The starting design was a nanobody (VHH) that sat against a KTSC domain-containing protein from Cyanophyceae, touching it with all three CDR loops and a few framework residues. All structures and binding outcomes described here were computed rather than measured.

Target sequence: MWKRLNSLDKYSLDCLPIDDCREFELDPAFEEKTIALSLNFFEWQKLERETSNPTIGNALKDTIIRLNLSLTQEEWQEIANSTAIPAVRVALESEGIVAKRNGWICVDSSCIDAIAYIPSESILKIRFNSSLVYQYYRVAESTFLDFCDAPSKGRFFNQHIKDCYNYRCC

Starting nanobody: QVQLVESGGGLVQPGGSLRLSCVASGFTFSYGSTNWFRQAPGKEREFVAGVLGYSGDLYYADSVKGRFTVSRDDAKNTVYLQMNSLKPEDTGVYYCKRRYSYLPVYLWGQGTQVTVSS

Numbering runs sequentially along each chain and follows no antibody scheme. CDR2 lay along the target from Ser142 to His160, hydrogen bonding to Asp146. Nearby, target Asp149 was held by binder Ser33, Asn35, Arg99 and Tyr106, while CDR3 also reached target Glu23, Phe24 and Leu26.

The first mutant was Y54N, in CDR2, where Tyr54 had rested against target Ser142, Leu145 and Asp146. The replacement was expected to strengthen the complex. Asn54 kept the backbone hydrogen bond to Asp146 and added a bond to Ser142, which may have helped, although the whole pose also shifted. This mutant became the parent sequence, the best design so far and the basis for comparison.

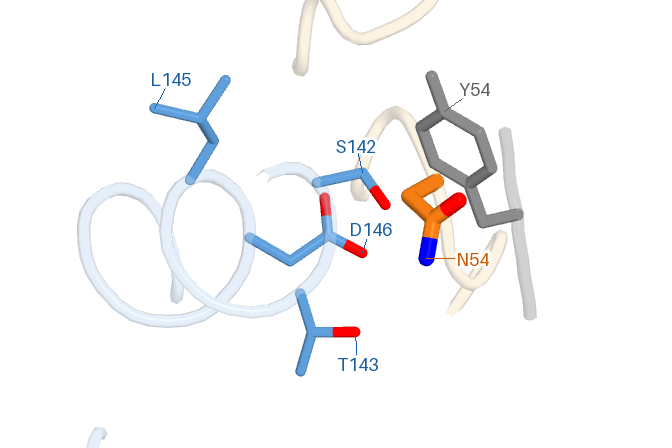
Y54N beside target Ser142, Leu145 and Asp146, with the old side chain gray, the new one orange and target residues blue. In every panel, a dashed line is a polar contact in that particular model; only those that persist from model to model count as bonds in the text.

Y31G/N54G removed two side chains, in CDR1 and CDR2, that touched target Ser142. The modeled complex suggested much looser binding than for the parent sequence. Gly31 made no lasting contact, and Gly54 kept only the backbone bond to Asp146. Lost packing or added loop flexibility could have been responsible.

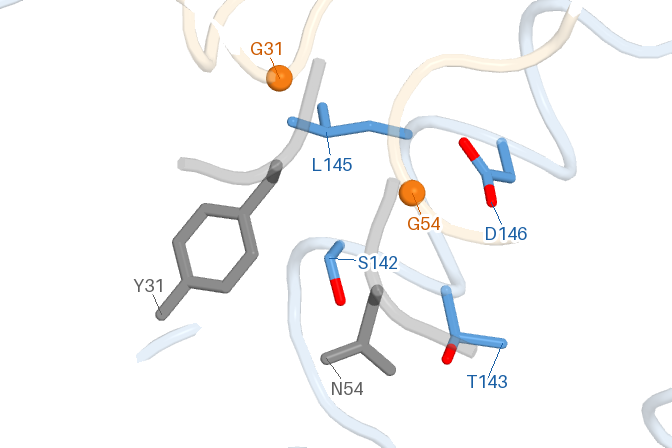
Y31G/N54G near target Ser142, Leu145 and Asp146.

In L52G/Y59G/Y102K, CDR2 Leu52 had contacted target Asp146, Asp149, Ala150 and Phe156, and Tyr59 had covered target Pro151, Ser152 and Arg155. CDR3 Tyr102 had met target Ala84, Arg101, Glu141 and Leu145. Predicted affinity came out far lower. No reliable pose emerged, so stripping two large CDR2 side chains was only a plausible cause.

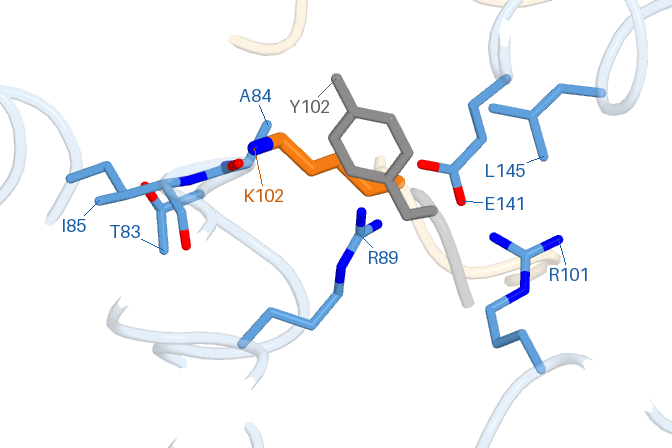
Y102K overlaid on the parent pose, near target Ala84, Arg101, Glu141 and Leu145.

Y102E/L103Q replaced the same Tyr102 along with Leu103, which lay against target Ala80 and Val98. The pair was expected to strengthen the complex. Glu102 and Gln103 only grazed the target, but the pose shifted: binder Ser33 gained a backbone bond to target Asp149, and binder Pro104 met target Cys148. The benefit may have come from this reseating. Both replacements entered the parent sequence.

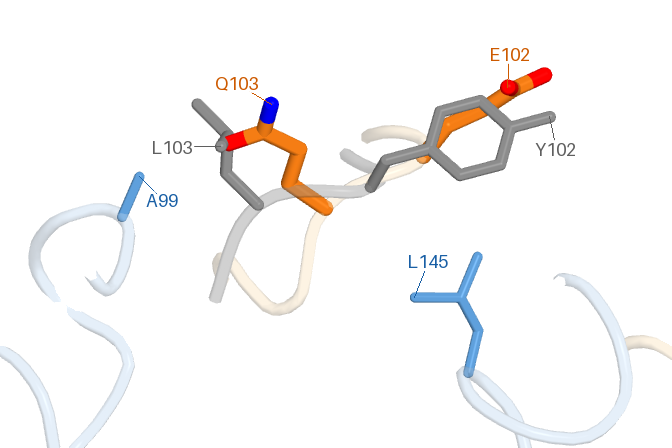
Y102E/L103Q with target Ala99 and Leu145.

G53A/S55D changed CDR2 beside target Asp146, which Gly53 brushed and Ser55 hydrogen bonded. The model suggested that this loosened binding. In a shifted pose, Asp55 kept the backbone bond and reached target His160, but it lost the hydroxyl's bond and put a negative charge next to Asp146. Repulsion probably contributed.

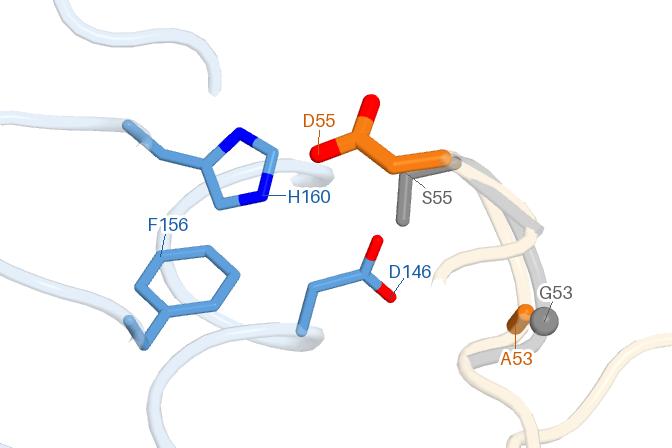
G53A/S55D with target Asp146, Phe156 and His160.

R99S shortened the CDR3 arginine that leaned on target Leu145 and formed a salt bridge with Asp149. It seemed to leave computed affinity far lower. Ser99 still hydrogen bonded to Asp149, but the pose moved and binder Ser33 lost its backbone bond there. A small neutral group apparently could not supply arginine's charge and reach.

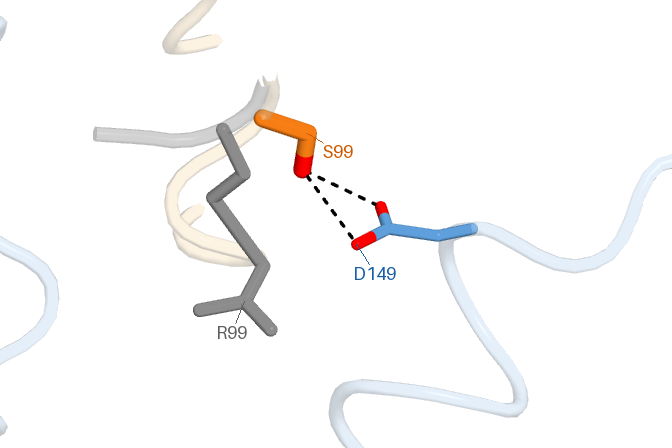
R99S with target Asp149.

Y59F/Y106I altered Tyr59, on the target's Pro151 loop, and CDR3 Tyr106, which bonded to target Asp149 and, through its backbone, Gln73. The mutant was expected to weaken the complex greatly. The nanobody adopted a different pose, in which Phe59 kept the same partners but Ile106 had no stable ones. That pointed toward the loss of Tyr106, though neither replacement was tested alone.

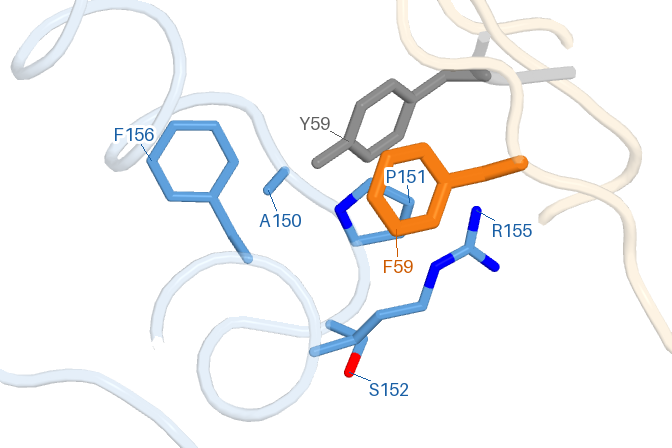
Y59F with target Pro151, Ser152 and Arg155.

Y31G/N54Y/P104L spanned all three loops. Tyr31 by then had no steady contact, Asn54 touched target Ser142 and Asp146, and Pro104 touched target Cys148. The modeled complex suggested tighter binding. Leu104 reached target Ile105 as well as Cys148, Tyr54 again covered target Leu145, and in the shifted pose binder Gln103 bonded to the backbone of target Ala80. Added hydrophobic packing was a likely reason, but no single replacement could be credited, especially as asparagine had earlier outperformed tyrosine at position 54. All three were carried into the parent sequence.

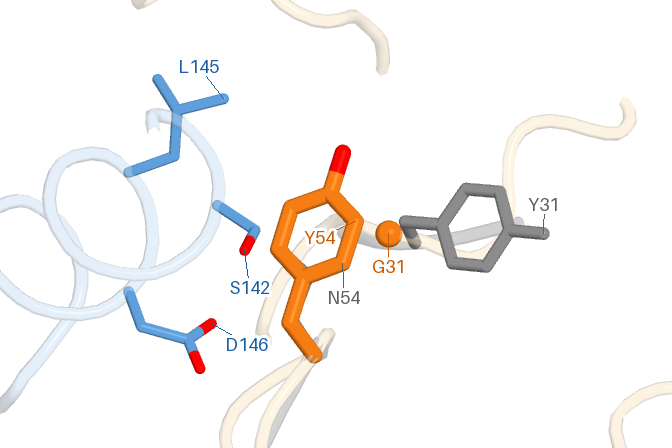
Y31G/N54Y with target Ser142, Leu145 and Asp146.

Y54L/Y59W exchanged the CDR2 tyrosines lying over target Leu145 and Pro151, respectively. Predicted affinity fell a long way. Trp59 added contacts with target Ala150 and Phe156, but Leu54 only skimmed Asp146, and binder Ser33, Gly53 and Leu58 lost backbone bonds to the target. Poorer packing at 54 or extra bulk at 59 may have disturbed those bonds.

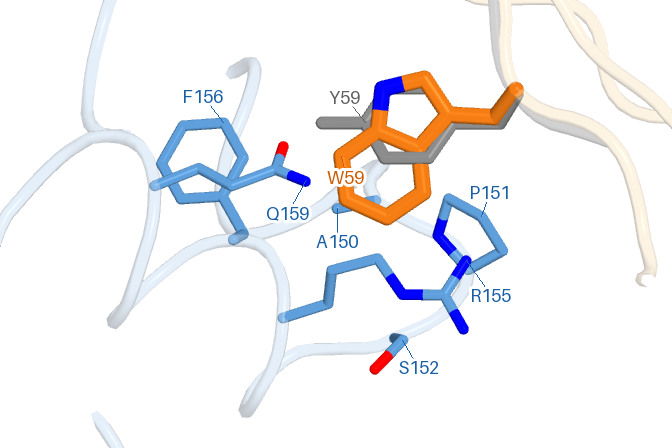
Y59W with target Ala150, Pro151, Ser152, Arg155 and Phe156.

N35H/Y54F/R99N changed Tyr54 on the target helix and two partners of target Asp149: Asn35 at its backbone and Arg99 at its carboxylate. A weaker complex was expected. His35 and Phe54 preserved their predecessors' contacts in a shifted pose, whereas Asn99 offered only a hydrogen bond. Losing the arginine's salt bridge and packing was the likeliest cost.

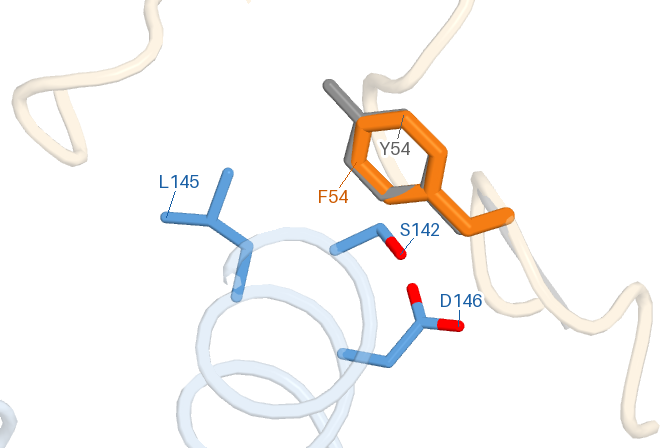
Y54F with target Ser142, Leu145 and Asp146.

S33T/G53L/Y54W enlarged Ser33, bonded to target Asp149, and Gly53 and Tyr54, whose backbones bonded to target Asp146. Modeling indicated looser binding than for the parent sequence. These backbone bonds survived, but Thr33 lacked the side-chain bond to Asp149 and Trp54 no longer covered target Leu145. The pose moved, perhaps to accommodate the bulk.

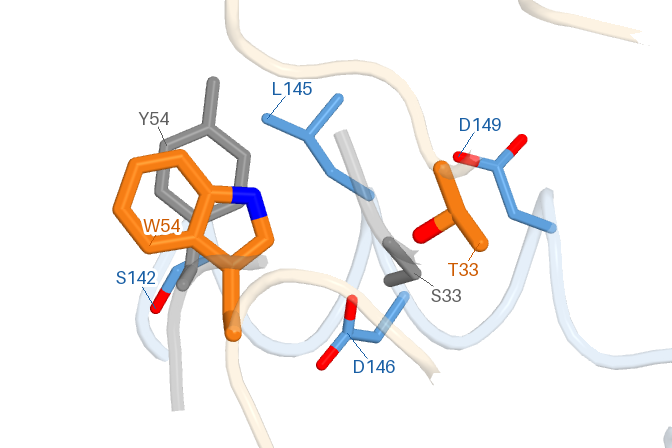
S33T/Y54W with target Ser142, Leu145, Asp146 and Asp149.

R99M put a long, uncharged side chain where arginine spanned target Leu145 and Asp149. It appeared to leave predicted affinity lower. Met99 retained the Leu145 contact but lost Asp149, suggesting that packing alone did not replace the charge pair.

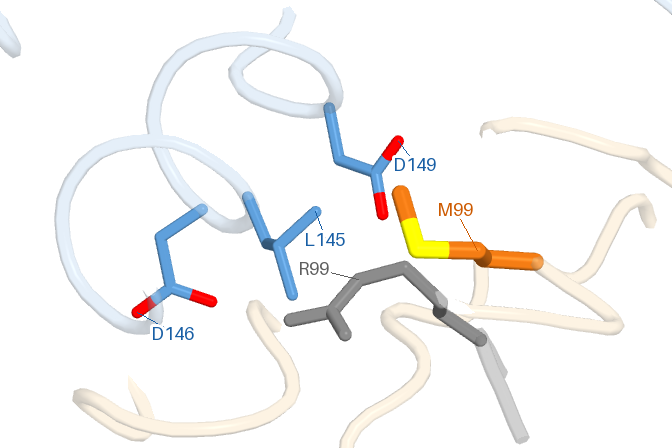
R99M with target Leu145, Asp146 and Asp149.

R99S was then tried in the current parent sequence, where Arg99 made the same contacts as before. It was expected to weaken the complex, though by a smaller margin than in the earlier background. Ser99 again hydrogen bonded to target Asp149. New contacts elsewhere, including a salt bridge from binder Lys97 to target Glu23, may have cushioned the loss.

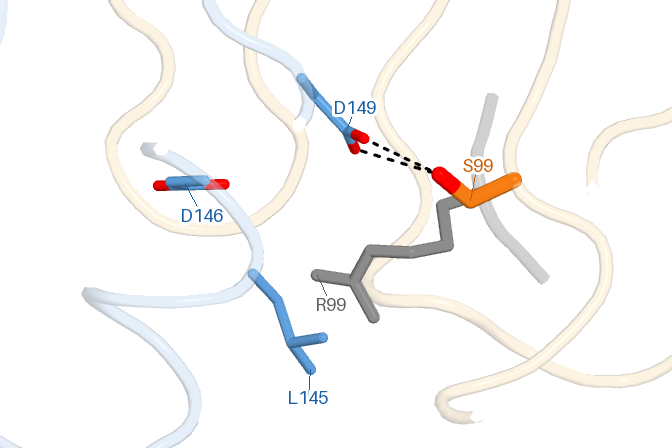
R99S with target Leu145, Asp146 and Asp149.

L52V trimmed the CDR2 leucine nestled among target Asp146, Asp149, Ala150 and Phe156. The modeled complex suggested much looser binding. Val52 no longer reached Asp149 or Phe156, and binder Gly53 and Ser55 lost hydrogen bonds to Asp146. Leucine's extra length probably both filled this spot and positioned the neighboring turn.

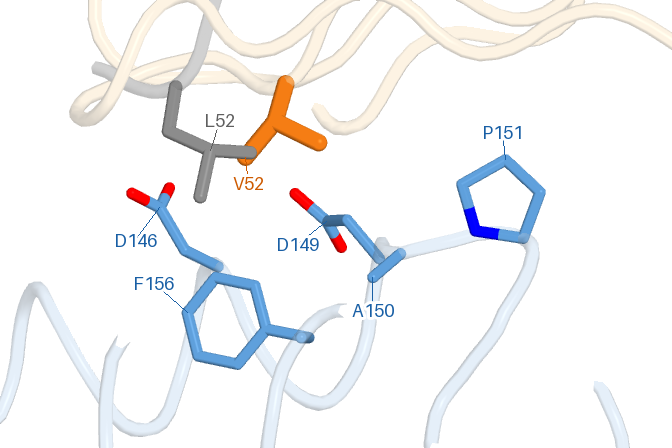
L52V with target Asp146, Asp149, Ala150 and Phe156.

S101T added a methyl group to the CDR3 serine that touched target Asn81. Computed affinity stayed about where it was. Thr101 had no persistent contact, implying that the Asn81 contact mattered little. The parent sequence kept serine.

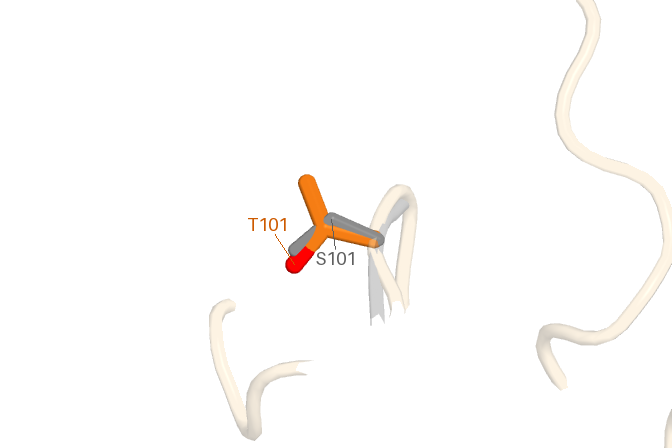
S101T, with no target residue close enough to draw.

S33K/R99W placed bulky residues at two positions that gripped target Asp149, by hydrogen bonds and a salt bridge respectively. It was expected to weaken the complex severely. The nanobody could not be placed with confidence, so crowding around Asp149 and loss of the salt bridge remained conjectures.

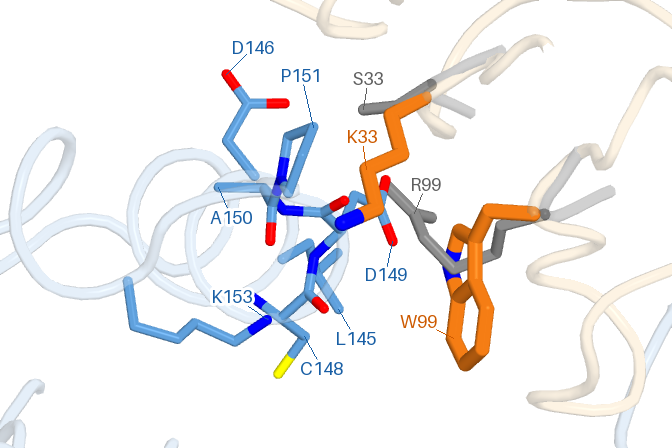
S33K/R99W overlaid on the parent pose, near target Leu145, Asp146 and Asp149.

D57N neutralized the CDR2 aspartate that touched and hydrogen bonded to target His160. The model suggested looser binding. Asn57 kept the bond, but binder Leu58 lost its backbone bond to target Arg155, and binder Tyr59 traded target Ser152 for bonds to Gln159 and His160. A negative charge may have better suited the surroundings of Arg155 and His160.

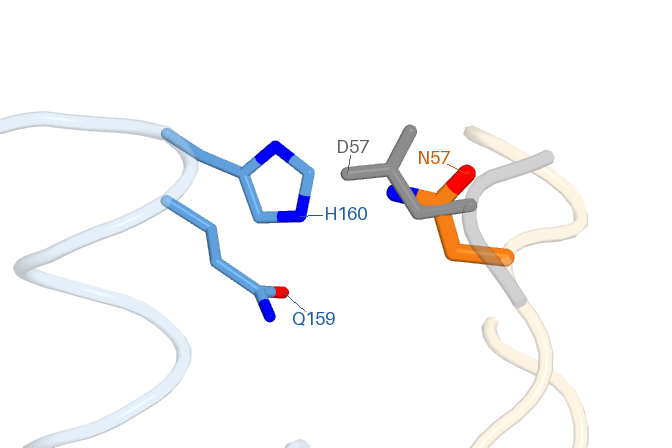
D57N with target Gln159 and His160.

The best design overall was Y31G/Y102E/L103Q/P104L, with position 54 back at its original tyrosine. It was predicted to bind far better than the starting nanobody, with a confidently modeled interface.

Final sequence: QVQLVESGGGLVQPGGSLRLSCVASGFTFSGGSTNWFRQAPGKEREFVAGVLGYSGDLYYADSVKGRFTVSRDDAKNTVYLQMNSLKPEDTGVYYCKRRYSEQLVYLWGQGTQVTVSS

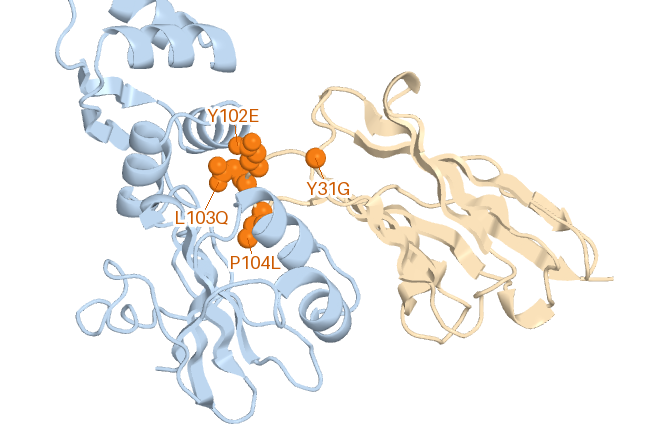
The final complex, with the target pale blue, the binder pale orange and side chains that differ from the start as orange spheres.

Overall, the predictions favored a binder built around target Asp146 and Asp149. At Asp149 they favored the long, positive Arg99, supported by Ser33, Asn35 and Tyr106, although those three were changed only in combinations. Asp146 was served by the CDR2 backbone and the Ser55 hydroxyl, with a full-length hydrophobic Leu52 alongside. Binder Tyr59 covered the target's Pro151 loop, and acidic Asp57 was preferred beside target His160. Position 54 accommodated asparagine or tyrosine. The room for predicted improvement lay largely in CDR3, where polar residues at 102 and 103 and leucine at 104 belonged to favored combinations. The predictions disfavored replacing Arg99, shortening Leu52 or neutralizing Asp57, as well as combinations that put an acid at 55, added bulk at 33 or 53, or replaced Tyr59 or Tyr106.